The site on this target, a protein containing a methylated-DNA-[protein]-cysteine S-methyltransferase DNA binding domain, posed a mixed chemical problem. Its loops presented arginines and the bare backbone of two glycines, while nearby helices offered leucines and a tryptophan. A binder had to cover nonpolar surface without stranding the polar groups beside it.

Target sequence: MTISDNEWHIRAEMALAVAMKNRTLITYADLAEAAAIPTPHRINKLSGWLESTMDDDHAQSMPLRAAWVISRARGGLPAPGFFIKCKELGLYDGATEGAAATAFHLNLLA

Starting nanobody (VHH): QVQLVESGGGSVQAGGSLRLSCAASGYTSSLGTLGWFRQAPGKEREGVAALLTFYGKTYYADSVKGRFTVSLDNAKNTVYLQMNSLKPEDTALYYCAATSYVTLDALIPGKYSYWGQGTQVTVSA

Structure prediction before any mutation:
Amino acid sequence: MTISDNEWHIRAEMALAVAMKNRTLITYADLAEAAAIPTPHRINKLSGWLESTMDDDHAQSMPLRAAWVISRARGGLPAPGFFIKCKELGLYDGATEGAAATAFHLNLLA
Amino acid sequence: QVQLVESGGGSVQAGGSLRLSCAASGYTSSLGTLGWFRQAPGKEREGVAALLTFYGKTYYADSVKGRFTVSLDNAKNTVYLQMNSLKPEDTALYYCAATSYVTLDALIPGKYSYWGQGTQVTVSA
Repeated sequence: MTISDNEWHIRAEMALAVAMKNRTLITYADLAEAAAIPTPHRINKLSGWLESTMDDDHAQSMPLRAAWVISRARGGLPAPGFFIKCKELGLYDGATEGAAATAFHLNLLA
Repeated sequence: QVQLVESGGGSVQAGGSLRLSCAASGYTSSLGTLGWFRQAPGKEREGVAALLTFYGKTYYADSVKGRFTVSLDNAKNTVYLQMNSLKPEDTALYYCAATSYVTLDALIPGKYSYWGQGTQVTVSA
């Protein structure tokens, strides 16, 4: 982790916390912009950080903060990698889209 | 810029039904949450029913559960409120509202950016 990575990680954490406190889902693009993630590859950098938060949250038996980050292109679902990570953690064993994914995702936000 | 126009209000006897419509126009593809609110004279505006456009997830006030149904026709950009088993206490000015955000506080008026002018519903005993 570099000093510049630490800076945008903090900004991302703060922006996501605000979205969660307001009970509002946030897009990957908006979160990346709010965090001022350096170009290039902003969404890839963000996705990697979000997956690391899933490890931390799961290890501490906390709700997955990454569930609050969604893609408009996927009809309001998190990226496929979110569901793949959930499978790795033993939380979900279904498809990355469709009715099962939607039901699982909404249950995490309840 | 979004414009919302409600219709379908009127007078009905208790036990009757009405269907409200809200036609949305403008930049409607960005709307994340659609809601119905009502305000009786001397009372604060309250959430009645709402819908998350991406998921089809619906929310209802406890006072209307089982009687009211919210739905969306994407092809017509129109949200509906089907009101069955109406009671005198349902008498109010009904508003359609929308916001670009997907909010889980969907029955909270302060979360909404766009509002219609309202349609009156009067339910007589």

Nothing here was measured: the structures were computed, and each binding change reflects how a prediction model rated that variant's interface. Numbering runs sequentially along each chain, not by an antibody scheme. Each step edited the template, meaning the best design so far.

## Step 1: Phe54Leu/Asp105Trp

In the starting nanobody, Phe54 of CDR2 lay against target Gly75 and Gly76, and Asp105 of CDR3 formed a salt bridge with target Arg23. The variant scored below the template. Leu54 still covered both glycines and Trp105 met target Asn22 and Arg23, but the salt bridge was gone, as was binder Lys111's hydrogen bond to the Asn22 backbone. Those polar losses may have outweighed the added packing.

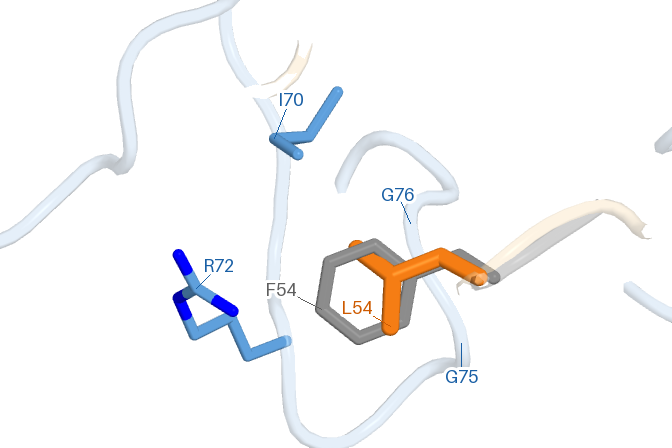
Phe54Leu beside target Ile70, Arg72, Gly75 and Gly76, with the old side chain gray, the new one orange and target residues blue. Only one of the repeated predictions is pictured each time, with dashes for its possible hydrogen bonds; a bond that most other predictions lack is treated as absent in the text.

## Step 2: Phe54Ala/Tyr55Val/Tyr101Ile/Thr103Asp

Phe54 covered the target glycines, Tyr55 touched target Leu25, Gly76 and Leu106, Tyr101 rested on target Thr24, and Thr103 grazed target residues 22–24. Together the edits were predicted to be strongly deleterious. No reliable binding geometry emerged, perhaps because three aromatic rings were removed at once.

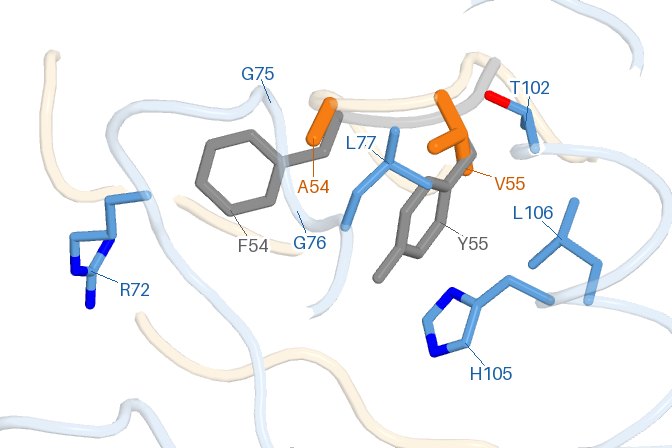
Tyr55Val and Phe54Ala laid onto the template's pose, near target Gly75, Gly76 and Leu106.

## Step 3: Gly32Tyr/Tyr55Gln

Gly32 in CDR1 had no consistent partner, while Tyr55 supplemented its packing with a hydrogen bond to the target Gly76 backbone. This variant was a better predicted binder and became the template. Tyr32 lay against target Arg72, and Gln55 against target Thr102 and Leu106. Binder Lys57 also reached Leu106, and binder Thr103 gained hydrogen bonds to target Thr24 and the Arg23 backbone, although Phe54 left Gly76. Aromatic rings pair well with arginine, which may have helped, but neither edit was tested alone.

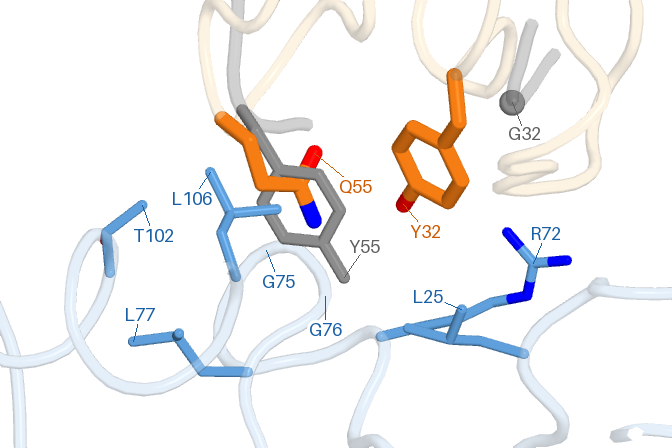
Tyr55Gln and Gly32Tyr with target Arg72, Gly76, Thr102 and Leu106.

## Step 4: Tyr32Lys/Phe54Val/Tyr101Pro/Val102Ile

Tyr32, Phe54 and Tyr101 touched target Arg72, Gly75 and Thr24, respectively, and Val102 paired backbone to backbone with target Leu25. The set was predicted to impair binding. Those contacts survived, but Lys32 put a positive charge beside Arg72, a plausible source of repulsion. Binder Gln55 also moved from target Thr102 and Leu106 to Gly76, and binder Ser100 lost its backbone hydrogen bond to Arg72.

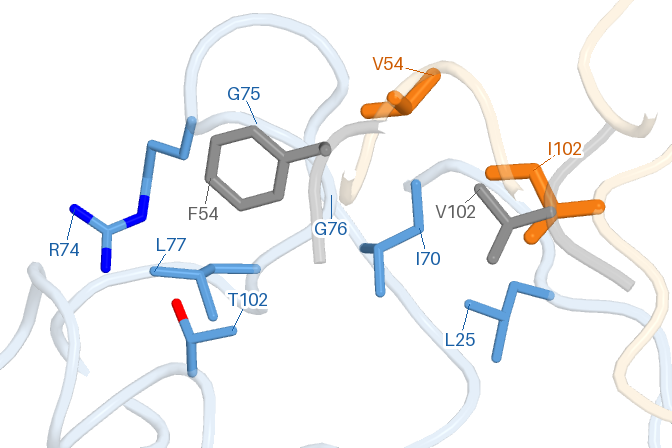
Val102Ile and Phe54Val near target Leu25, Ile70 and Gly75.

## Step 5: Phe54Trp/Tyr101Val/Leu104Pro/Lys111Gln

Phe54 met target Gly75, Tyr101 met target Thr24, and Lys111 bonded to target Asn22. Leu104 sat among target Arg23, Leu25, Trp68 and Leu109, sharing a backbone hydrogen bond with Arg23. The result scored far below the template and could not be placed with confidence. Proline lacks an amide hydrogen and may have disrupted that backbone pairing, though any of the edits could have contributed.

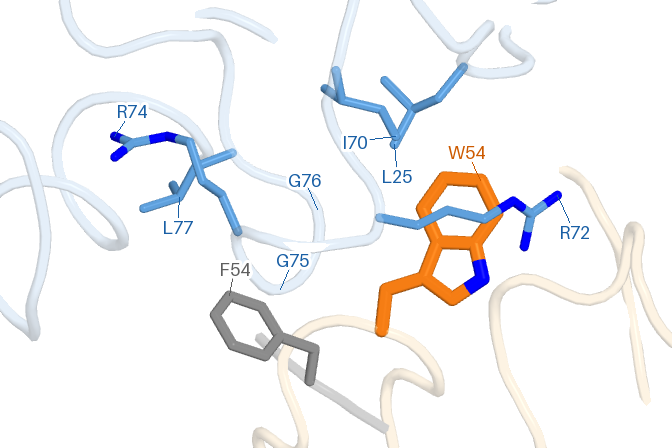
Phe54Trp with target Arg72, Arg74, Gly75 and Gly76.

## Step 6: Gln55Glu/Val102Tyr

Gln55 contacted target Thr102 and Leu106, while binder Val102 lay against target Leu25. The pair made a much poorer predicted binder, with no dependable pose. A carboxylate beside leucine could have been costly to desolvate, and tyrosine may have crowded the backbone pairing with Leu25.

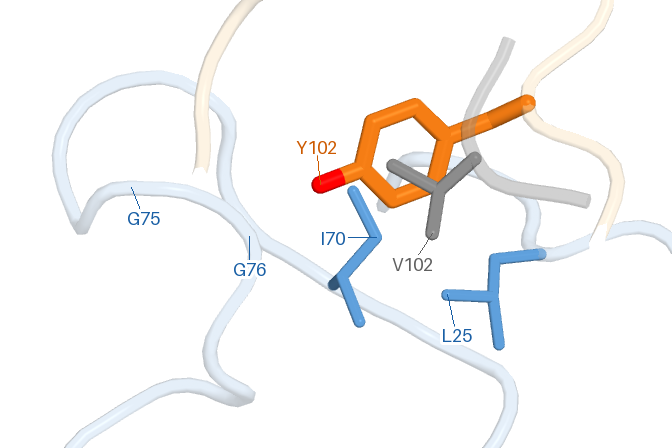
Val102Tyr near target Leu25, Ile70, Gly75 and Gly76.

## Step 7: Tyr32Phe/Gln55Glu

Tyr32 rested on target Arg72, and Gln55 on target Thr102 and Leu106. These edits were predicted to impair binding severely, and the complex was again uncertain. Suspicion fell on Glu55, which this variant shared with the previous one.

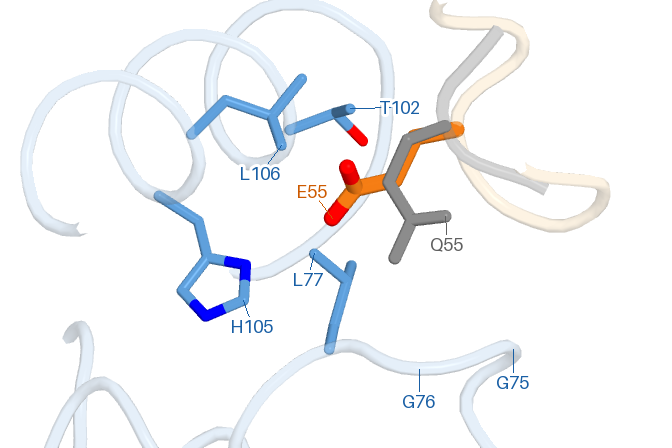
Gln55Glu with target Gly76, Thr102, His105 and Leu106.

## Step 8: Tyr32Phe

This edit removed only the hydroxyl from the ring lying on target Arg72. It was predicted to be beneficial and was carried forward. Phe32 kept the arginine contact, and binder Thr103 gained packing against target Thr24. The ring apparently sufficed, though the contacts did not clearly explain the gain. The comparison also tied the drop in step 7 to Gln55Glu.

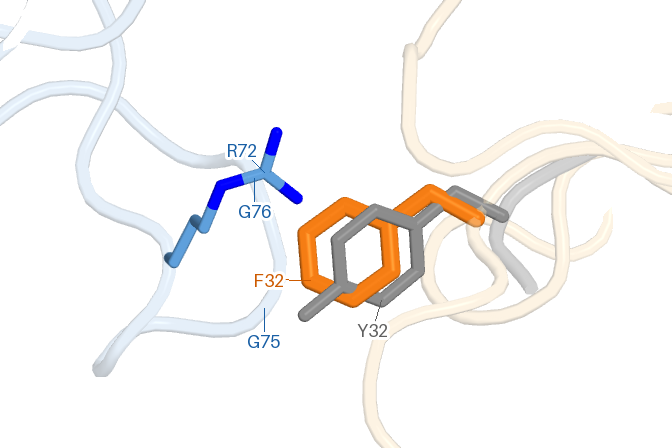
Tyr32Phe beside target Arg72, Gly75 and Gly76.

## Step 9: Phe32Ser/Phe54Tyr/Val102Leu/Leu104Ala

In the new template, Phe32 touched target Arg72, and Phe54 touched target Arg74, Gly75 and Leu77. Val102 and Leu104 paired with the target backbone at Leu25 and Arg23. The variant scored far below the template, with no trustworthy placement. Serine and alanine probably gave up useful packing, but their effects could not be separated from the rest.

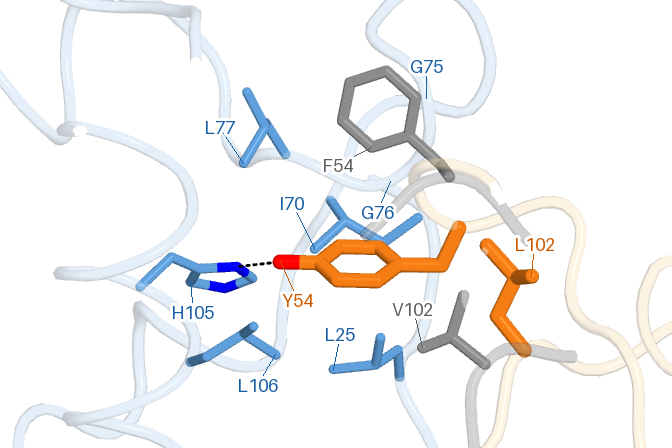
Phe54Tyr and Val102Leu near target Leu25, Gly75, Gly76 and Leu77.

## Step 10: Phe54Tyr

A hydroxyl was added to the ring resting on target Arg74, Gly75 and Leu77. That alone was predicted to be strongly deleterious. Tyr54 hydrogen-bonded to target His105 and touched target residues 75–77 and Leu106. Meanwhile, binder Gln55 lost a hydrogen bond to the target Gly76 backbone, and binder Thr103 lost both of its own. Accommodating one new polar group seemed to have disturbed several others.

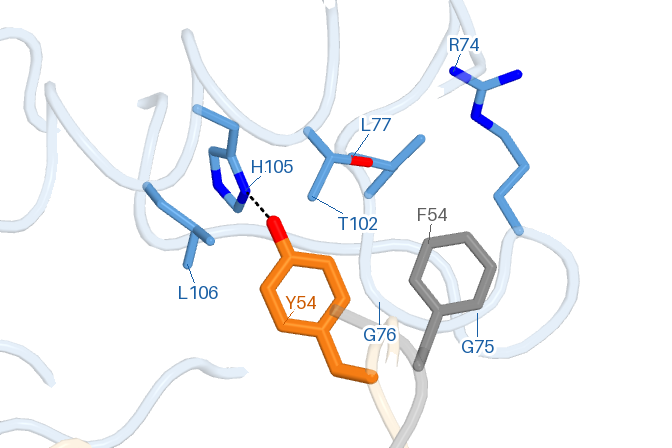
Phe54Tyr with target Gly75, Gly76, Leu77, His105 and Leu106.

## Step 11: Phe32Tyr/Phe54Leu/Ser100Ala/Thr103Pro

Phe32 and the Ser100 backbone engaged target Arg72, Phe54 lay along the target's glycine loop, and Thr103 bonded to target Arg23 and Thr24. The combination was a poorer predicted binder. The nanobody shifted, bringing Tyr32 to target Leu25 and Leu54 to target Gly76, while Ala100 and Pro103 made only glancing contact. Both CDR3 backbone pairings broke, and binder Val102 paired with Arg23 instead. Proline's rigidity may have driven this slip in register.

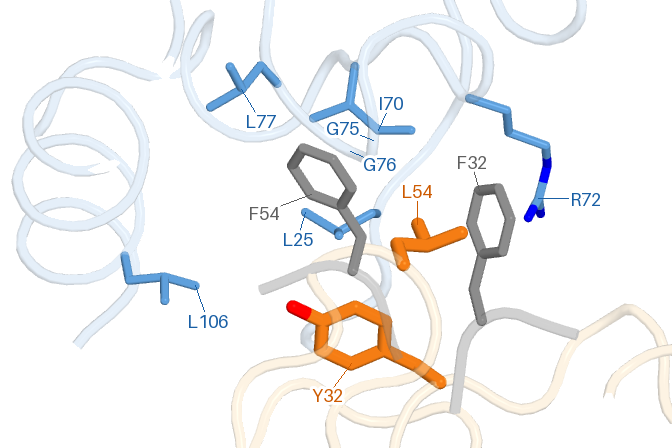
Phe54Leu and Phe32Tyr near target Leu25, Arg72 and Gly76.

## Step 12: Phe32Asn/Ser100Ala/Asp105Tyr/Lys111Tyr

Phe32 and Ser100 contacted target Arg72, Asp105 balanced the charge of target Arg23, and Lys111 bonded to the target Asn22 backbone. Replacing all four was predicted to impair binding greatly. The model settled on no clear arrangement, so loss of the salt bridge and of the ring at position 32 remained only candidate causes.

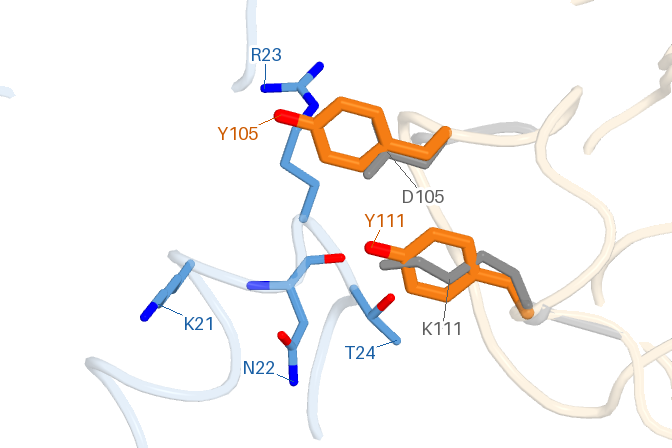
Asp105Tyr and Lys111Tyr laid onto the template's pose, beside target Lys21, Asn22, Arg23 and Thr24.

## Step 13: Phe32Tyr/Gln55Leu/Ser100Gln/Thr103His

Phe32 and Ser100 met target Arg72, Gln55 bonded to the target Gly76 backbone, and Thr103 to target Thr24 and the Arg23 backbone. This design scored far below the template. Tyr32 gained a hydrogen bond to the Arg72 backbone, and Gln100 and His103 kept the bonds to Arg72 and Thr24. However, those from positions 55 and 103 to the target backbone vanished, and binder Lys57 left target Leu106. Unsatisfied backbone groups may have accounted for part of the drop.

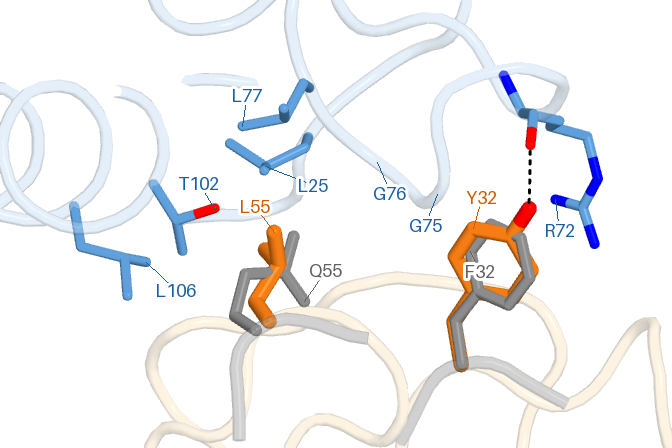
Gln55Leu and Phe32Tyr with target Arg72, Gly76 and Leu106.

## Step 14: Phe54Trp/Asp105Glu

Phe54 lay on target Arg74, Gly75 and Leu77, and Asp105 paired with target Arg23. Enlarging both gave a much poorer predicted binder whose position was unresolved. Each edit preserved chemical class, so size or reach was the likelier problem.

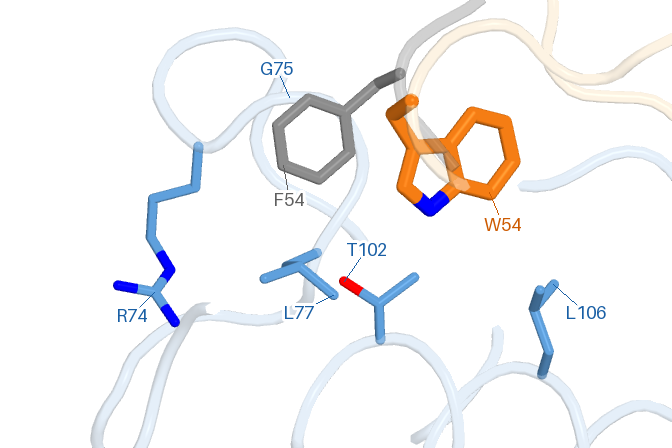
Phe54Trp near target Arg74, Gly75, Leu77 and Leu106.

## Step 15: Leu104Ile

Leu104, nestled among target Arg23, Leu25, Trp68 and Leu109, was exchanged for its isomer. The edit was predicted to be highly deleterious. Ile104 kept the backbone bond and most of the packing but lost Leu25, and binder Thr103 let go of target Thr24. Branching next to the backbone may have unsettled this stretch of CDR3.

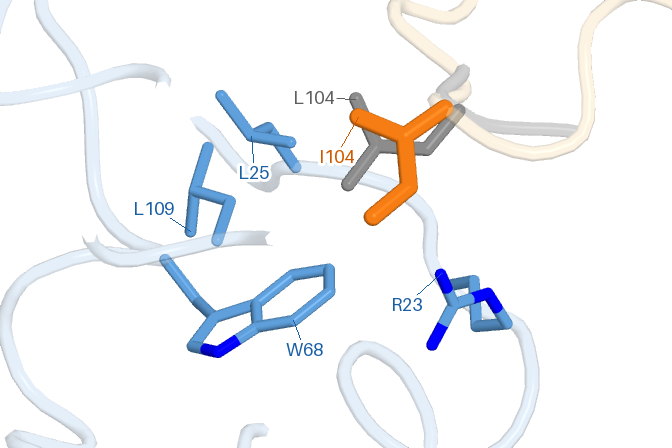
Leu104Ile among target Arg23, Leu25, Trp68 and Leu109.

## Step 17 ordering note

## Step 16: Phe54Ser/Val102Phe/Thr103Gln/Leu104Tyr

Phe54 covered the target's glycine loop, while binder residues 102–104 ran along target Arg23, Thr24 and Leu25. The variant scored far below the template and yielded no credible pose. Three larger side chains may have kept the two backbones apart, and serine offered little surface for packing.

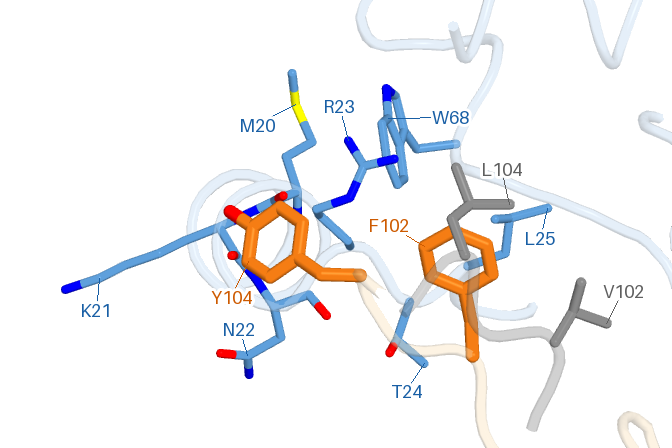
Leu104Tyr and Val102Phe laid onto the template's pose, near target Arg23, Thr24, Leu25 and Trp68.

## Step 17: Phe32Tyr/Phe54Leu/Leu104Met/Gly110Glu

Phe32 touched target Arg72, Phe54 the target's glycine loop, and Leu104 the patch around target Trp68, whereas Gly110 had no lasting contact. The set was predicted to improve binding and became the template. Tyr32 stayed on Arg72, Leu54 met target Arg72, Gly75 and Gly76, and Glu110 found no regular partner. Met104 kept the backbone bond to target Arg23 and traded target Leu25 for Leu106. Binder Gln55 gained packing on Gly76, although binder Ser100 and Thr103 lost their hydrogen bonds. Flexible, unbranched methionine may have suited the patch, but no edit could be credited individually.

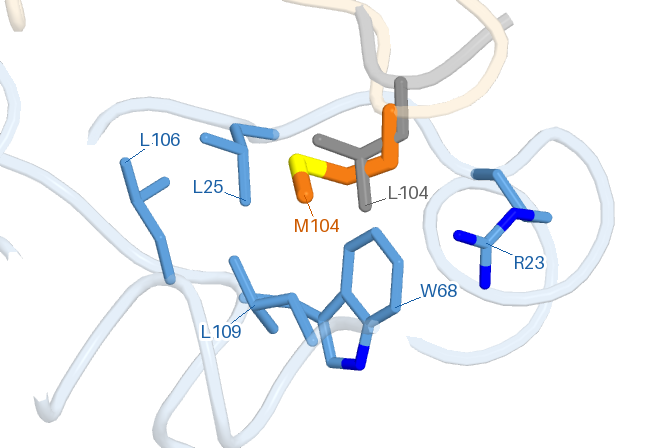
Leu104Met among target Arg23, Leu25, Trp68, Leu106 and Leu109.

## The resulting design

The step 17 variant was the best overall and a far better predicted binder than the start, from which it differed by Gly32Tyr/Phe54Leu/Tyr55Gln/Leu104Met/Gly110Glu. Its interface was modelled with confidence.

Final sequence: QVQLVESGGGSVQAGGSLRLSCAASGYTSSLYTLGWFRQAPGKEREGVAALLTLQGKTYYADSVKGRFTVSLDNAKNTVYLQMNSLKPEDTALYYCAATSYVTMDALIPEKYSYWGQGTQVTVSA

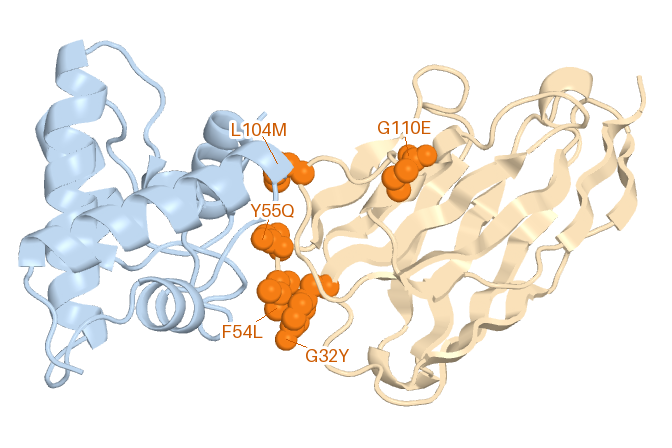
The final complex, with the target pale blue, the binder pale orange and side chains that differ from the start as orange spheres.

## What the predictions favored

The modelled interface centered on CDR3, where binder positions 102 and 104 paired with the backbone of target Leu25 and Arg23. The favored designs kept a compact valine at 102, threonine at 103, and leucine or methionine at 104 to reach target Trp68 and Leu109. They also retained Tyr101 on target Thr24, Asp105 opposite target Arg23, and Lys111 at target Asn22, although these were never edited alone.

In the binder's other loops, the predictions favored phenylalanine or tyrosine at 32 against target Arg72, and a neutral, polar glutamine at 55 between target Gly76 and Leu106. Position 54 did best with a nonpolar side chain over the target glycines: phenylalanine, or leucine in the company of the step 17 edits.

The clearest things to avoid in the binder were tyrosine at 54, glutamate at 55 and isoleucine at 104. On the weaker evidence of combined edits, the predictions also disfavored a positive charge at 32, tryptophan at 54, and proline or aromatic bulk within 102–104.